Client: The target is a plasmid stabilization system protein from Rhodospirillales: MRVVLTSAAEADLAAALEWYDGRSPGIAPRFLEEFQALAHRLADGLCQFPRVYGETRRAGFRRFPYGLFFQVKGDKVVVFACFHASRDPARWRSRS

The starting antibody Fv is: VH: QVQLVQSGAEVKKPGASVKVSCKAFGYTDTSYLIHWVRQAPGQGLEWVGWISALSGNTRYAQKFQGRVTMTRDTSISTAYMELSRLRSDDTAVYYCARNDLLAPTYGFEYWGQGTMVTVSS VL: DIQMTQSPSSVSASVGDRVTIACQASQSIYSYLNWYQQRPGKAPQLLIYKASNLYSGVPSRFSGSGSGTDFTLTINSLQPEDFATYYCQQYYSYPLTFGGGTKLEIK

A model of the two together, with the target as the first chain:
């Protein structure tokens, strides 16, 4: 399956990368690598990720307190949020 | 195939501004960054910054902060770089380059042909 | 800022030769390094990403190695189209920085 990001999800990713770059060298590229690896797993079309609200599923990062929120729509995986674990769930529910 | 086409050469006086465009052709509805990289005559490559084509978020090299503004117009798939208060050492070829956020690389996979900006009195 | 130092600044070689180009970072960048090829009058093109991975369509005579501060681009059995300038580029930390380039000329 093909993975696509919404504009809001891309903005989430960009904000996370900018925040980590401000903390220490090397963290932002590691975050991006983990995002890409996770996106690759979503592209395999495997239903290994739990539903967390309706048809919305969550894929957690391995070494960062973030998750991707997505739905499978036809032959696409649509990622609509990339949120820190402490962020209010209502903020991504309004996007789905 | 993705292709980036830049605006034509510019000749400017010191103190002026220049705005270079970078139009994307081909498949443009994925998440990608447009980086700007310049190359002075006979010199190496220097990163200026990037803009996200989708969100409009930007990041500038500190050297250019306060003089560079990057914008985009999603309706025509075009990114812009404006450099103000030009000096003679801003004379360079300015390239736009695309990095797809979902690609397995963190590299500049597609490049425009370059835009020569000459700053002379 | 992370400074990237390339050596040599230029090298002369013949078709069929093996050429090695070095790139040194001013601090560890782990493997967050790309290599680009720039032919005369053309824009750069991505060659190697993350130190050692060939970009799609790049011939197998190109290889990259190294990690930390010391990196190498190797071209085995040079072809006429390989005469160009080569740049390394780190993406460990902003600002993104390039090496000064290595010009590969025909002997």
């Amino acid at each position: 399956m093909r993975v696509v990001l919404t504009s809001a999800a891309e903005a989430d990713l960009a904000a996370a990368l900018e925040w980590y770059d401000g903390r220490s060298p090397g963290i932002a590229p590691r975050f991006l690598e983990e995002f890409q690896a996770l996106a690759h797993r979503l592209a395999d079309g495997l239903c290994q990720f739990p539903r967390v609200y309706g048809e919305t599923r969550r894929a957690g990062f391995r070494r960062f307190p973030y998750g991707l929120f997505f739905q499978v729509k036809g032959d696409k995986v649509v990622v609509f949020a990339c949120f820190h674990a402490s962020r209010d769930p209502a903020r991504w529910r309004s996007r789905s | 195939q993705v292709q980036l086409v830049q605006s034509g050469a510019e000749v400017k006086k010191p103190g002026a501004s220049v705005k270079v465009s970078c139009k994307a052709f081909g498949y443009t509805d994925t998440s990608y960054l447009i980086h700007w990289v310049r190359q002075a005559p006979g010199q190496g490559l220097e990163w200026v910054g990037w803009i996200s084509a989708l969100s409009g978020n930007t990041r500038y090299a500190q050297k250019f902060q306060g003089r560079v503004t990057m914008t985009r117009d999603t309706s025509i798939s075009t990114a812009y770089m404006e450099l103000s208060r030009l000096r003679s050492d801003d004379t360079a070829v300015y390239y736009c380059a695309r990095n797809d956020l979902l690609a397995p690389t963190y590299g500049f996979e597609y490049w425009g042909q370059g835009t020569m900006v000459t700053v002379s009195s | 800022d992370i400074q990237m130092t390339q050596s040599p600044s230029s090298v002369s070689a013949s078709v069929g030769d093996r050429v090695t180009i070095a790139c040194q970072a001013s601090q560890s960048i782990y493997s967050y390094l790309n290599w680009y090829q720039q032919r005369p009058g053309k824009a750069p093109q991505l060659l190697i990403y993350k130190a050692s991975n060939l970009y799609s369509g790049v011939p197998s005579r190109f290889s990259g190695s190294g990690s930390g501060t010391d990196f190498t681009l190797t071209i085995n059995s040079l072809q006429p189209e390989d005469f160009a300038t080569y740049y390394c580029q780190q993406y460990y930390s902003y600002p993104l920085t390039f090496g000064g380039g290595t010009k590969l000329e025909i002997k």

What does the site look like?

Consultant: It is largely helical, with several acidic side chains and a hydrophobic patch. All structures and binding effects here are inferred by computation, not measured. Antibody residues are marked HC (heavy chain) or LC (light chain) and numbered sequentially along each chain; unmarked residues are the target's.

HC Ser52 and HC Ser55 hydrogen-bond to Glu10, while HC Leu102 rests against Val3, Leu5 and Phe35. The light chain covers the Pro25–Gly26 loop and the helix bearing Pro29 and Glu33.

Client: What happens with LC Tyr32 to Asn, in CDR-L1?

Consultant: This variant is predicted to bind more weakly than the start, which remains the running best. The tyrosine lies against Pro29 and Glu33 and hydrogen-bonds to the latter. Asparagine may be too short to do the same, though the variant has no reliable modelled placement to confirm that.

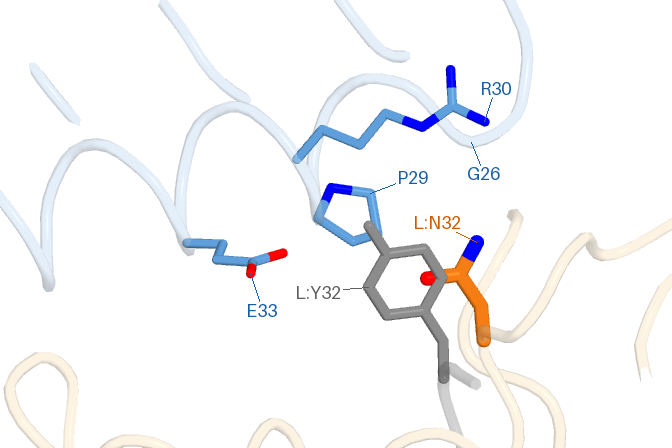
LC Tyr32 to Asn, with the old side chain gray, the new one orange, and target Gly26, Pro29, Arg30 and Glu33 blue. These views use one predicted model apiece and draw its polar contacts as dashes; only those that persist from model to model count as bonds in the text.

Client: And HC Arg59 to Lys together with LC Tyr91 to Thr?

Consultant: Predicted binding is about the same, so neither is kept. In CDR-H2, lysine preserves the positive charge and the salt bridge to Asp21. In CDR-L3, threonine only grazes Pro29, as the tyrosine does.

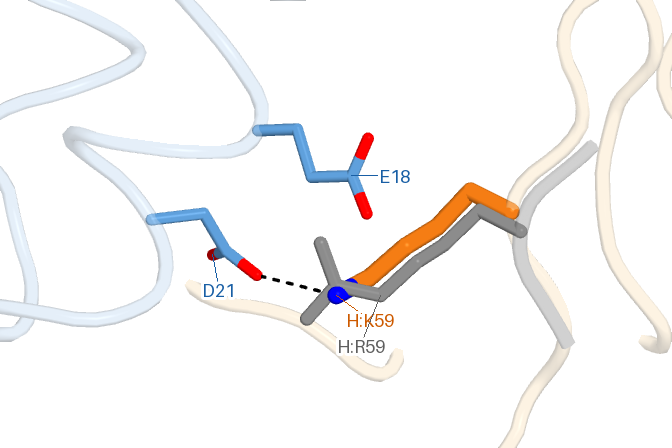
HC Arg59 to Lys beside target Glu18 and Asp21.

Client: What about HC Leu54 to Asn combined with LC Tyr32 to Asn?

Consultant: The pair is predicted to bind more weakly and is dropped. In the running best, HC Leu54 in CDR-H2 leans on Ser7 and Glu10, and LC Tyr32 on Pro29 and Glu33. The variant cannot be placed with confidence. The light-chain substitution is unfavorable alone, so it may account for the result.

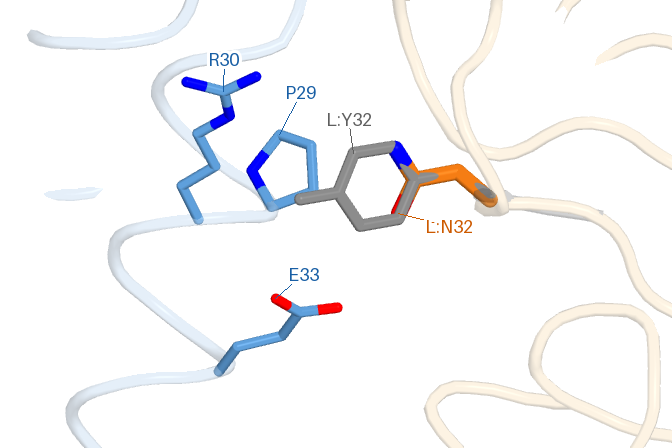
LC Tyr32 to Asn near target Pro29, Arg30 and Glu33, with the variant overlaid on the earlier design's pose.

Client: How does HC Ala103 to Ser with LC Tyr92 to Asn fare?

Consultant: Little change in binding is expected, and the start stays. HC position 103, in CDR-H3, hydrogen-bonds to Gln36 through its backbone with either side chain. LC Asn92, in CDR-L3, gives up the tyrosine's packing on Pro25 and Gly26 and its bond to Pro25, but keeps the backbone-to-backbone bond with Gly26 and adds another to that residue. LC Tyr32 also gains contact with Arg30, so gains may offset losses.

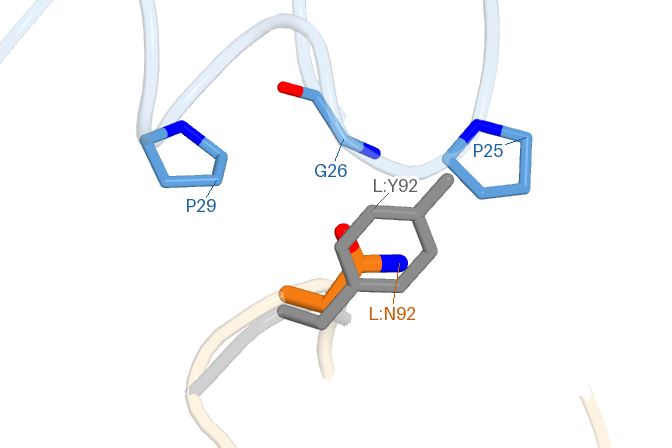
LC Tyr92 to Asn beside target Pro25, Gly26 and Pro29.

Client: Suppose we pair LC Tyr32 to Leu with LC Ser93 to Tyr?

Consultant: Predicted binding is roughly level, so neither carries forward. The antibody sits differently, with LC Leu32 against Gly26 in place of the tyrosine's contacts with Pro29 and Glu33. LC Tyr93 skims Ser24 and Pro25, where serine skims just Pro25. Similar outcomes can thus hide different arrangements.

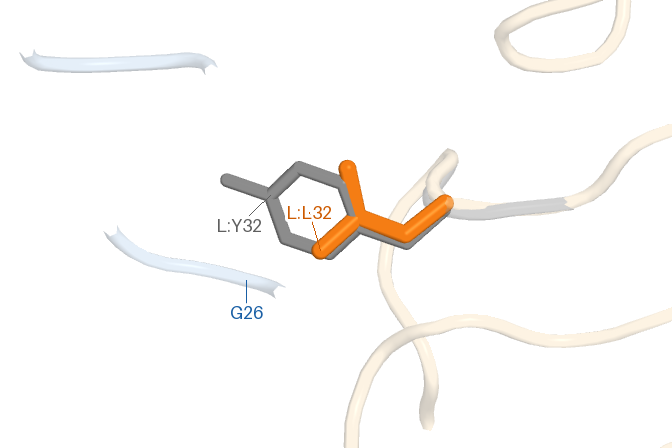
LC Tyr32 to Leu near target Gly26, with the old binder overlaid on the new pose.

Client: What does LC Tyr92 to Asp do?

Consultant: It is predicted to bind about as tightly, and is not adopted. The pose shifts and the ring's packing disappears, but the backbone still bonds to Gly26 and now also to Ser24. That suggests the main chain matters more than the ring here.

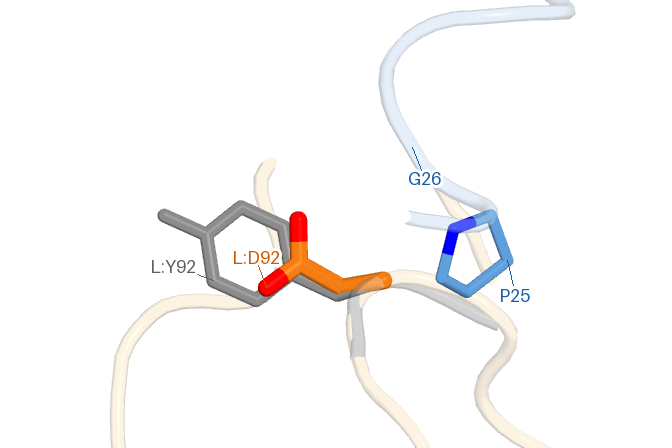
LC Tyr92 to Asp near target Pro25 and Gly26, with the old binder superimposed on the new pose.

Client: And HC Leu54 to Asn by itself?

Consultant: Computed binding hardly moves, so leucine stays. Asparagine, similar in size, keeps the contacts with Ser7 and Glu10 and adds a hydrogen bond to Ser7, which may only repay the cost of shedding water. This supports LC Asn32 as the liability in the earlier pair.

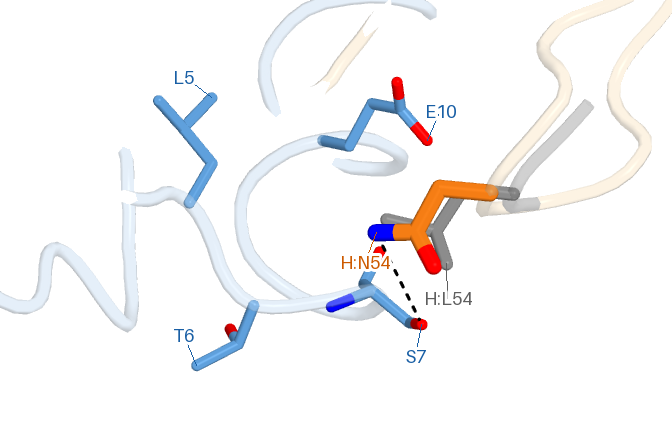
HC Leu54 to Asn beside target Leu5, Thr6, Ser7 and Glu10.

Client: What about LC Ser93 to Tyr by itself?

Consultant: That variant is predicted to bind far more weakly and is discarded. The CDR-L3 serine only brushes Pro25, and no dependable pose emerges with tyrosine. The bulky ring may fit poorly in the original arrangement yet be tolerated in the different one modelled alongside LC Leu32.

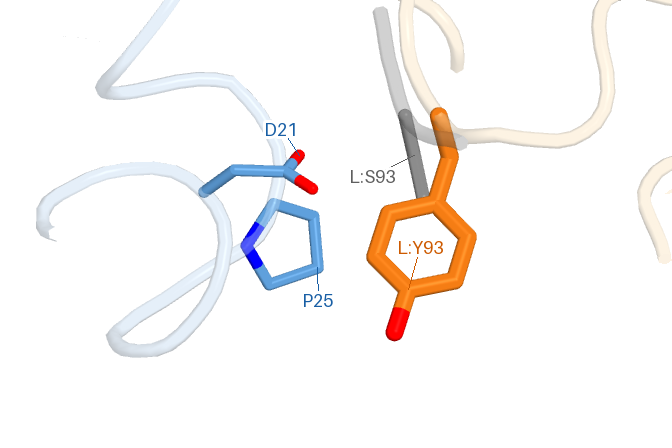
LC Ser93 to Tyr near target Asp21 and Pro25.

Client: In CDR-H3, how does HC Pro104 to Val compare?

Consultant: It makes no clear difference to predicted binding and is left out. Proline is only just within reach of Gln36, and valine has no consistent target contact. LC Ser93 settles against Pro25 without evident benefit.

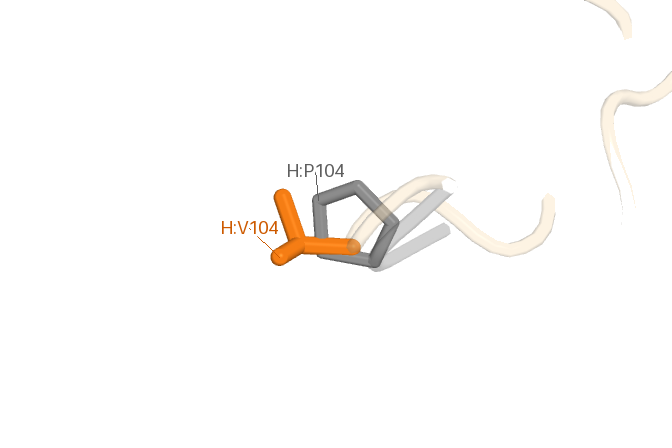
HC Pro104 to Val, with no target residue close enough to draw.

Client: What follows from LC Tyr92 to Phe?

Consultant: Binding is expected to be much the same, leaving the running best as it is. Removing the hydroxyl removes the bond to Pro25's backbone. As with aspartate, the pose changes and the main chain bonds to Ser24 and Gly26.

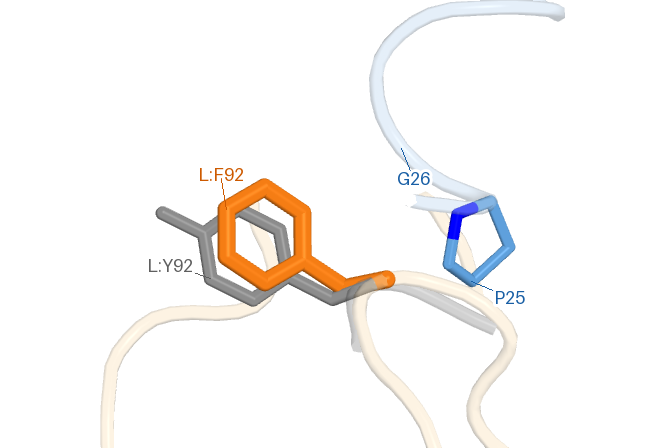
LC Tyr92 to Phe near target Pro25 and Gly26, with the old binder placed on the new pose.

Client: And LC Tyr30 to Phe, in CDR-L1?

Consultant: The prediction is essentially unchanged, so tyrosine remains. Either ring makes only glancing contact with Arg30, which probably leaves the hydroxyl little to do. Elsewhere, HC Leu101 loses its packing against Glu10 at no apparent cost.

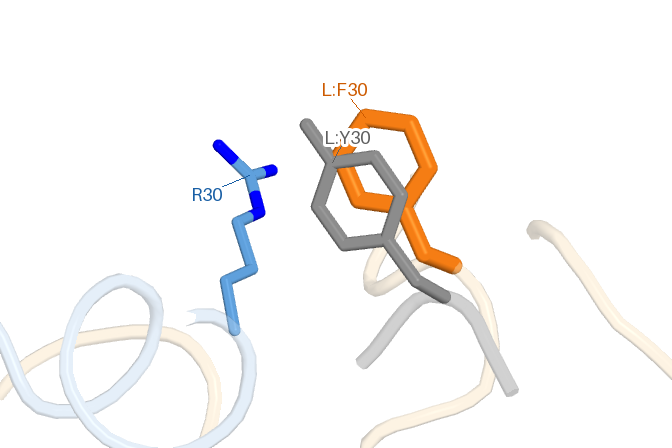
LC Tyr30 to Phe beside target Arg30.

Client: How about HC Thr105 to Leu, in CDR-H3?

Consultant: It ties with the running best in predicted binding and is not kept. Both side chains scarcely reach Gln36, so the added hydrophobic surface seems to go unused. New packing of HC Arg59 against Asp21 and LC Ser93 against Pro25 does not shift the outcome.

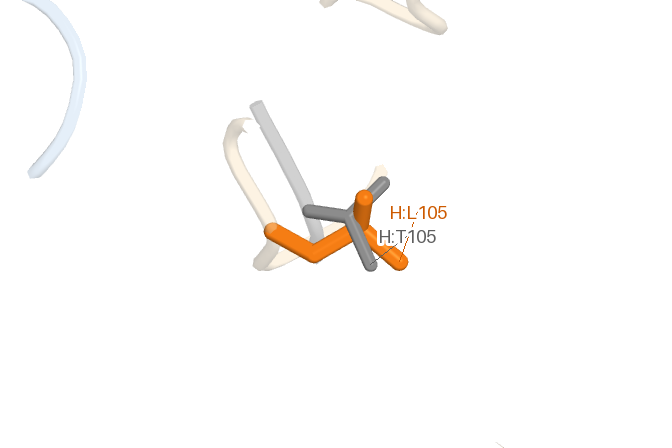
HC Thr105 to Leu, with no target residue near enough to show.

Client: What happens with LC Tyr94 to Phe, in CDR-L3?

Consultant: This variant is predicted to bind more tightly and becomes the running best. Phenylalanine still lies against Asp21, and its backbone now hydrogen-bonds to it. HC Trp50 gains contact with Ala14 and LC Ser93 with Pro25, while HC Leu101 trades Glu10 for Leu13. Losing the hydroxyl may let both chains seat more snugly.

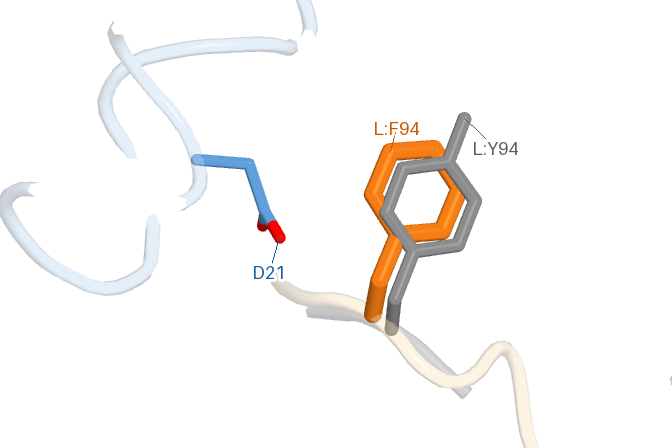
LC Tyr94 to Phe beside target Asp21.

Client: On that background, what does HC Tyr106 to Gln do?

Consultant: Tighter binding is predicted, so it joins LC Phe94 in the running best. The CDR-H3 tyrosine rests on Leu32. Glutamine keeps that contact, adds packing against Pro29 and hydrogen-bonds to Pro29's backbone. Its flexible amide can plausibly reach a carbonyl that the rigid ring cannot.

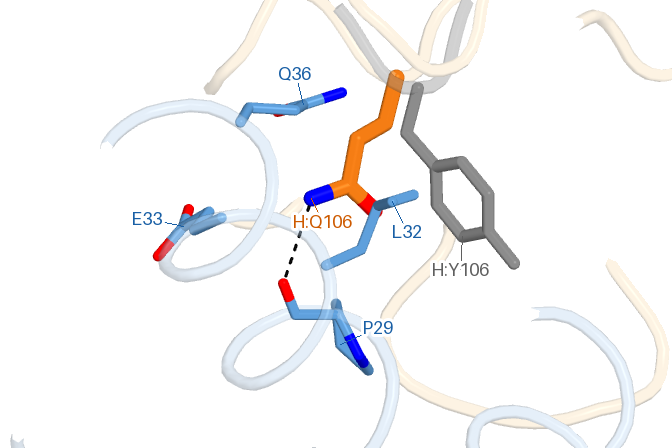
HC Tyr106 to Gln among target Pro29, Leu32, Glu33 and Gln36.

Client: And HC Ser31 to Ile with HC Leu102 to Val?

Consultant: Together they are predicted to bind much more weakly, and both are rejected. In the running best, HC Ser31 in CDR-H1 touches and hydrogen-bonds to Glu10, and HC Leu102 in CDR-H3 meets Val3, Leu5 and Phe35. Isoleucine has no hydroxyl to offer, and valine has less reach. Either could be responsible, since neither appears alone and the variant's pose is uncertain.

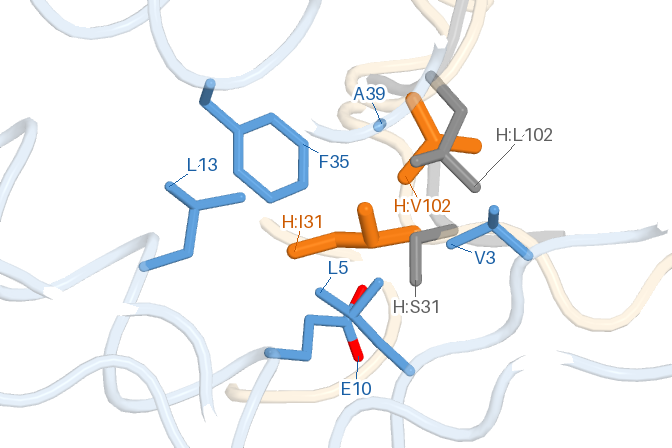
HC Ser31 to Ile and HC Leu102 to Val with target Val3, Leu5, Glu10, Leu13, Phe35 and Ala39.

Client: What about LC Tyr92 to Ala with LC Phe94 to Ser?

Consultant: The pair is predicted to bind more tightly, and both are kept. LC Ala92 loses the ring's packing on Gly26 but retains the backbone bond to it and the contact with Pro25. LC Ser94 keeps the backbone bond to Asp21 and replaces ring packing with a side-chain hydrogen bond, a natural match for a carboxylate.

Elsewhere, HC Arg59 gains a salt bridge to Glu18, LC Ile2 meets Pro25 and LC Tyr30 meets Gly26, while HC Thr105 loses a backbone bond to Gln36. Smaller side chains may allow a closer approach, but neither substitution can be credited separately.

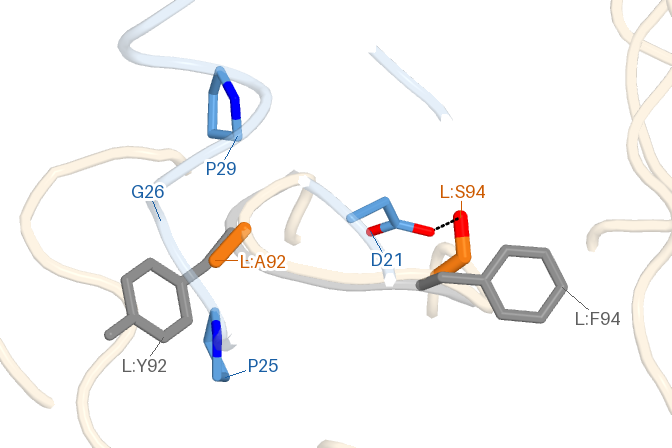
LC Tyr92 to Ala and LC Phe94 to Ser beside target Asp21, Pro25, Gly26 and Pro29.

Client: Which design ranks highest overall?

Consultant: The one carrying HC Tyr106 to Gln, LC Tyr92 to Ala and LC Tyr94 to Ser. It is predicted to bind far more tightly than the start, with a confidently modelled interface.

Its sequence is: VH: QVQLVQSGAEVKKPGASVKVSCKAFGYTDTSYLIHWVRQAPGQGLEWVGWISALSGNTRYAQKFQGRVTMTRDTSISTAYMELSRLRSDDTAVYYCARNDLLAPTQGFEYWGQGTMVTVSS VL: DIQMTQSPSSVSASVGDRVTIACQASQSIYSYLNWYQQRPGKAPQLLIYKASNLYSGVPSRFSGSGSGTDFTLTINSLQPEDFATYYCQQYASSPLTFGGGTKLEIK

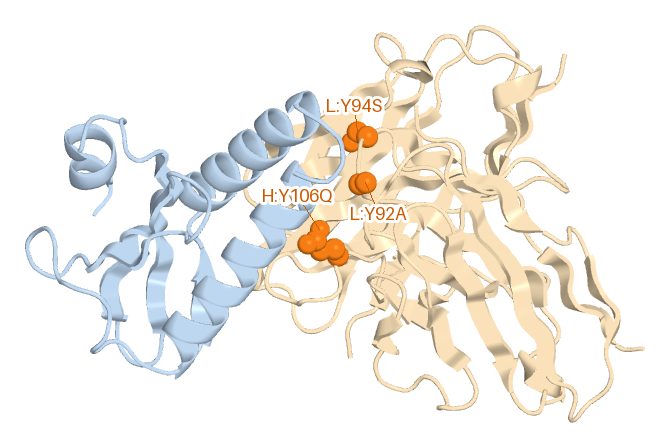
The whole final complex, with the target pale blue, the binder pale orange and side chains that differ from the start as orange spheres.

Client: So what does this target want from a binder?

Consultant: The predictions favor hydrogen-bond donors and positive charges facing its acidic residues: HC Ser31, HC Ser52 and HC Ser55 at Glu10, HC Arg59 at Glu18 and Asp21, LC Ser94 at Asp21, and LC Tyr32 and LC Lys50 at Glu33.

In CDR-H3, they favor hydrophobic HC Leu101 and HC Leu102 against Leu13, Leu32 and Phe35, backbone bonds to Gln36, and a flexible amide at HC position 106 for Pro29's backbone. In CDR-L3, they favor small residues together at LC positions 92 and 94, with the backbone bond to Gly26 preserved.

They argue against asparagine at LC position 32, tyrosine alone at LC position 93, and the pairing of HC Ile31 with HC Val102. The substitutions at the fringe, at LC position 30 and HC positions 104 and 105, offer no predicted gain.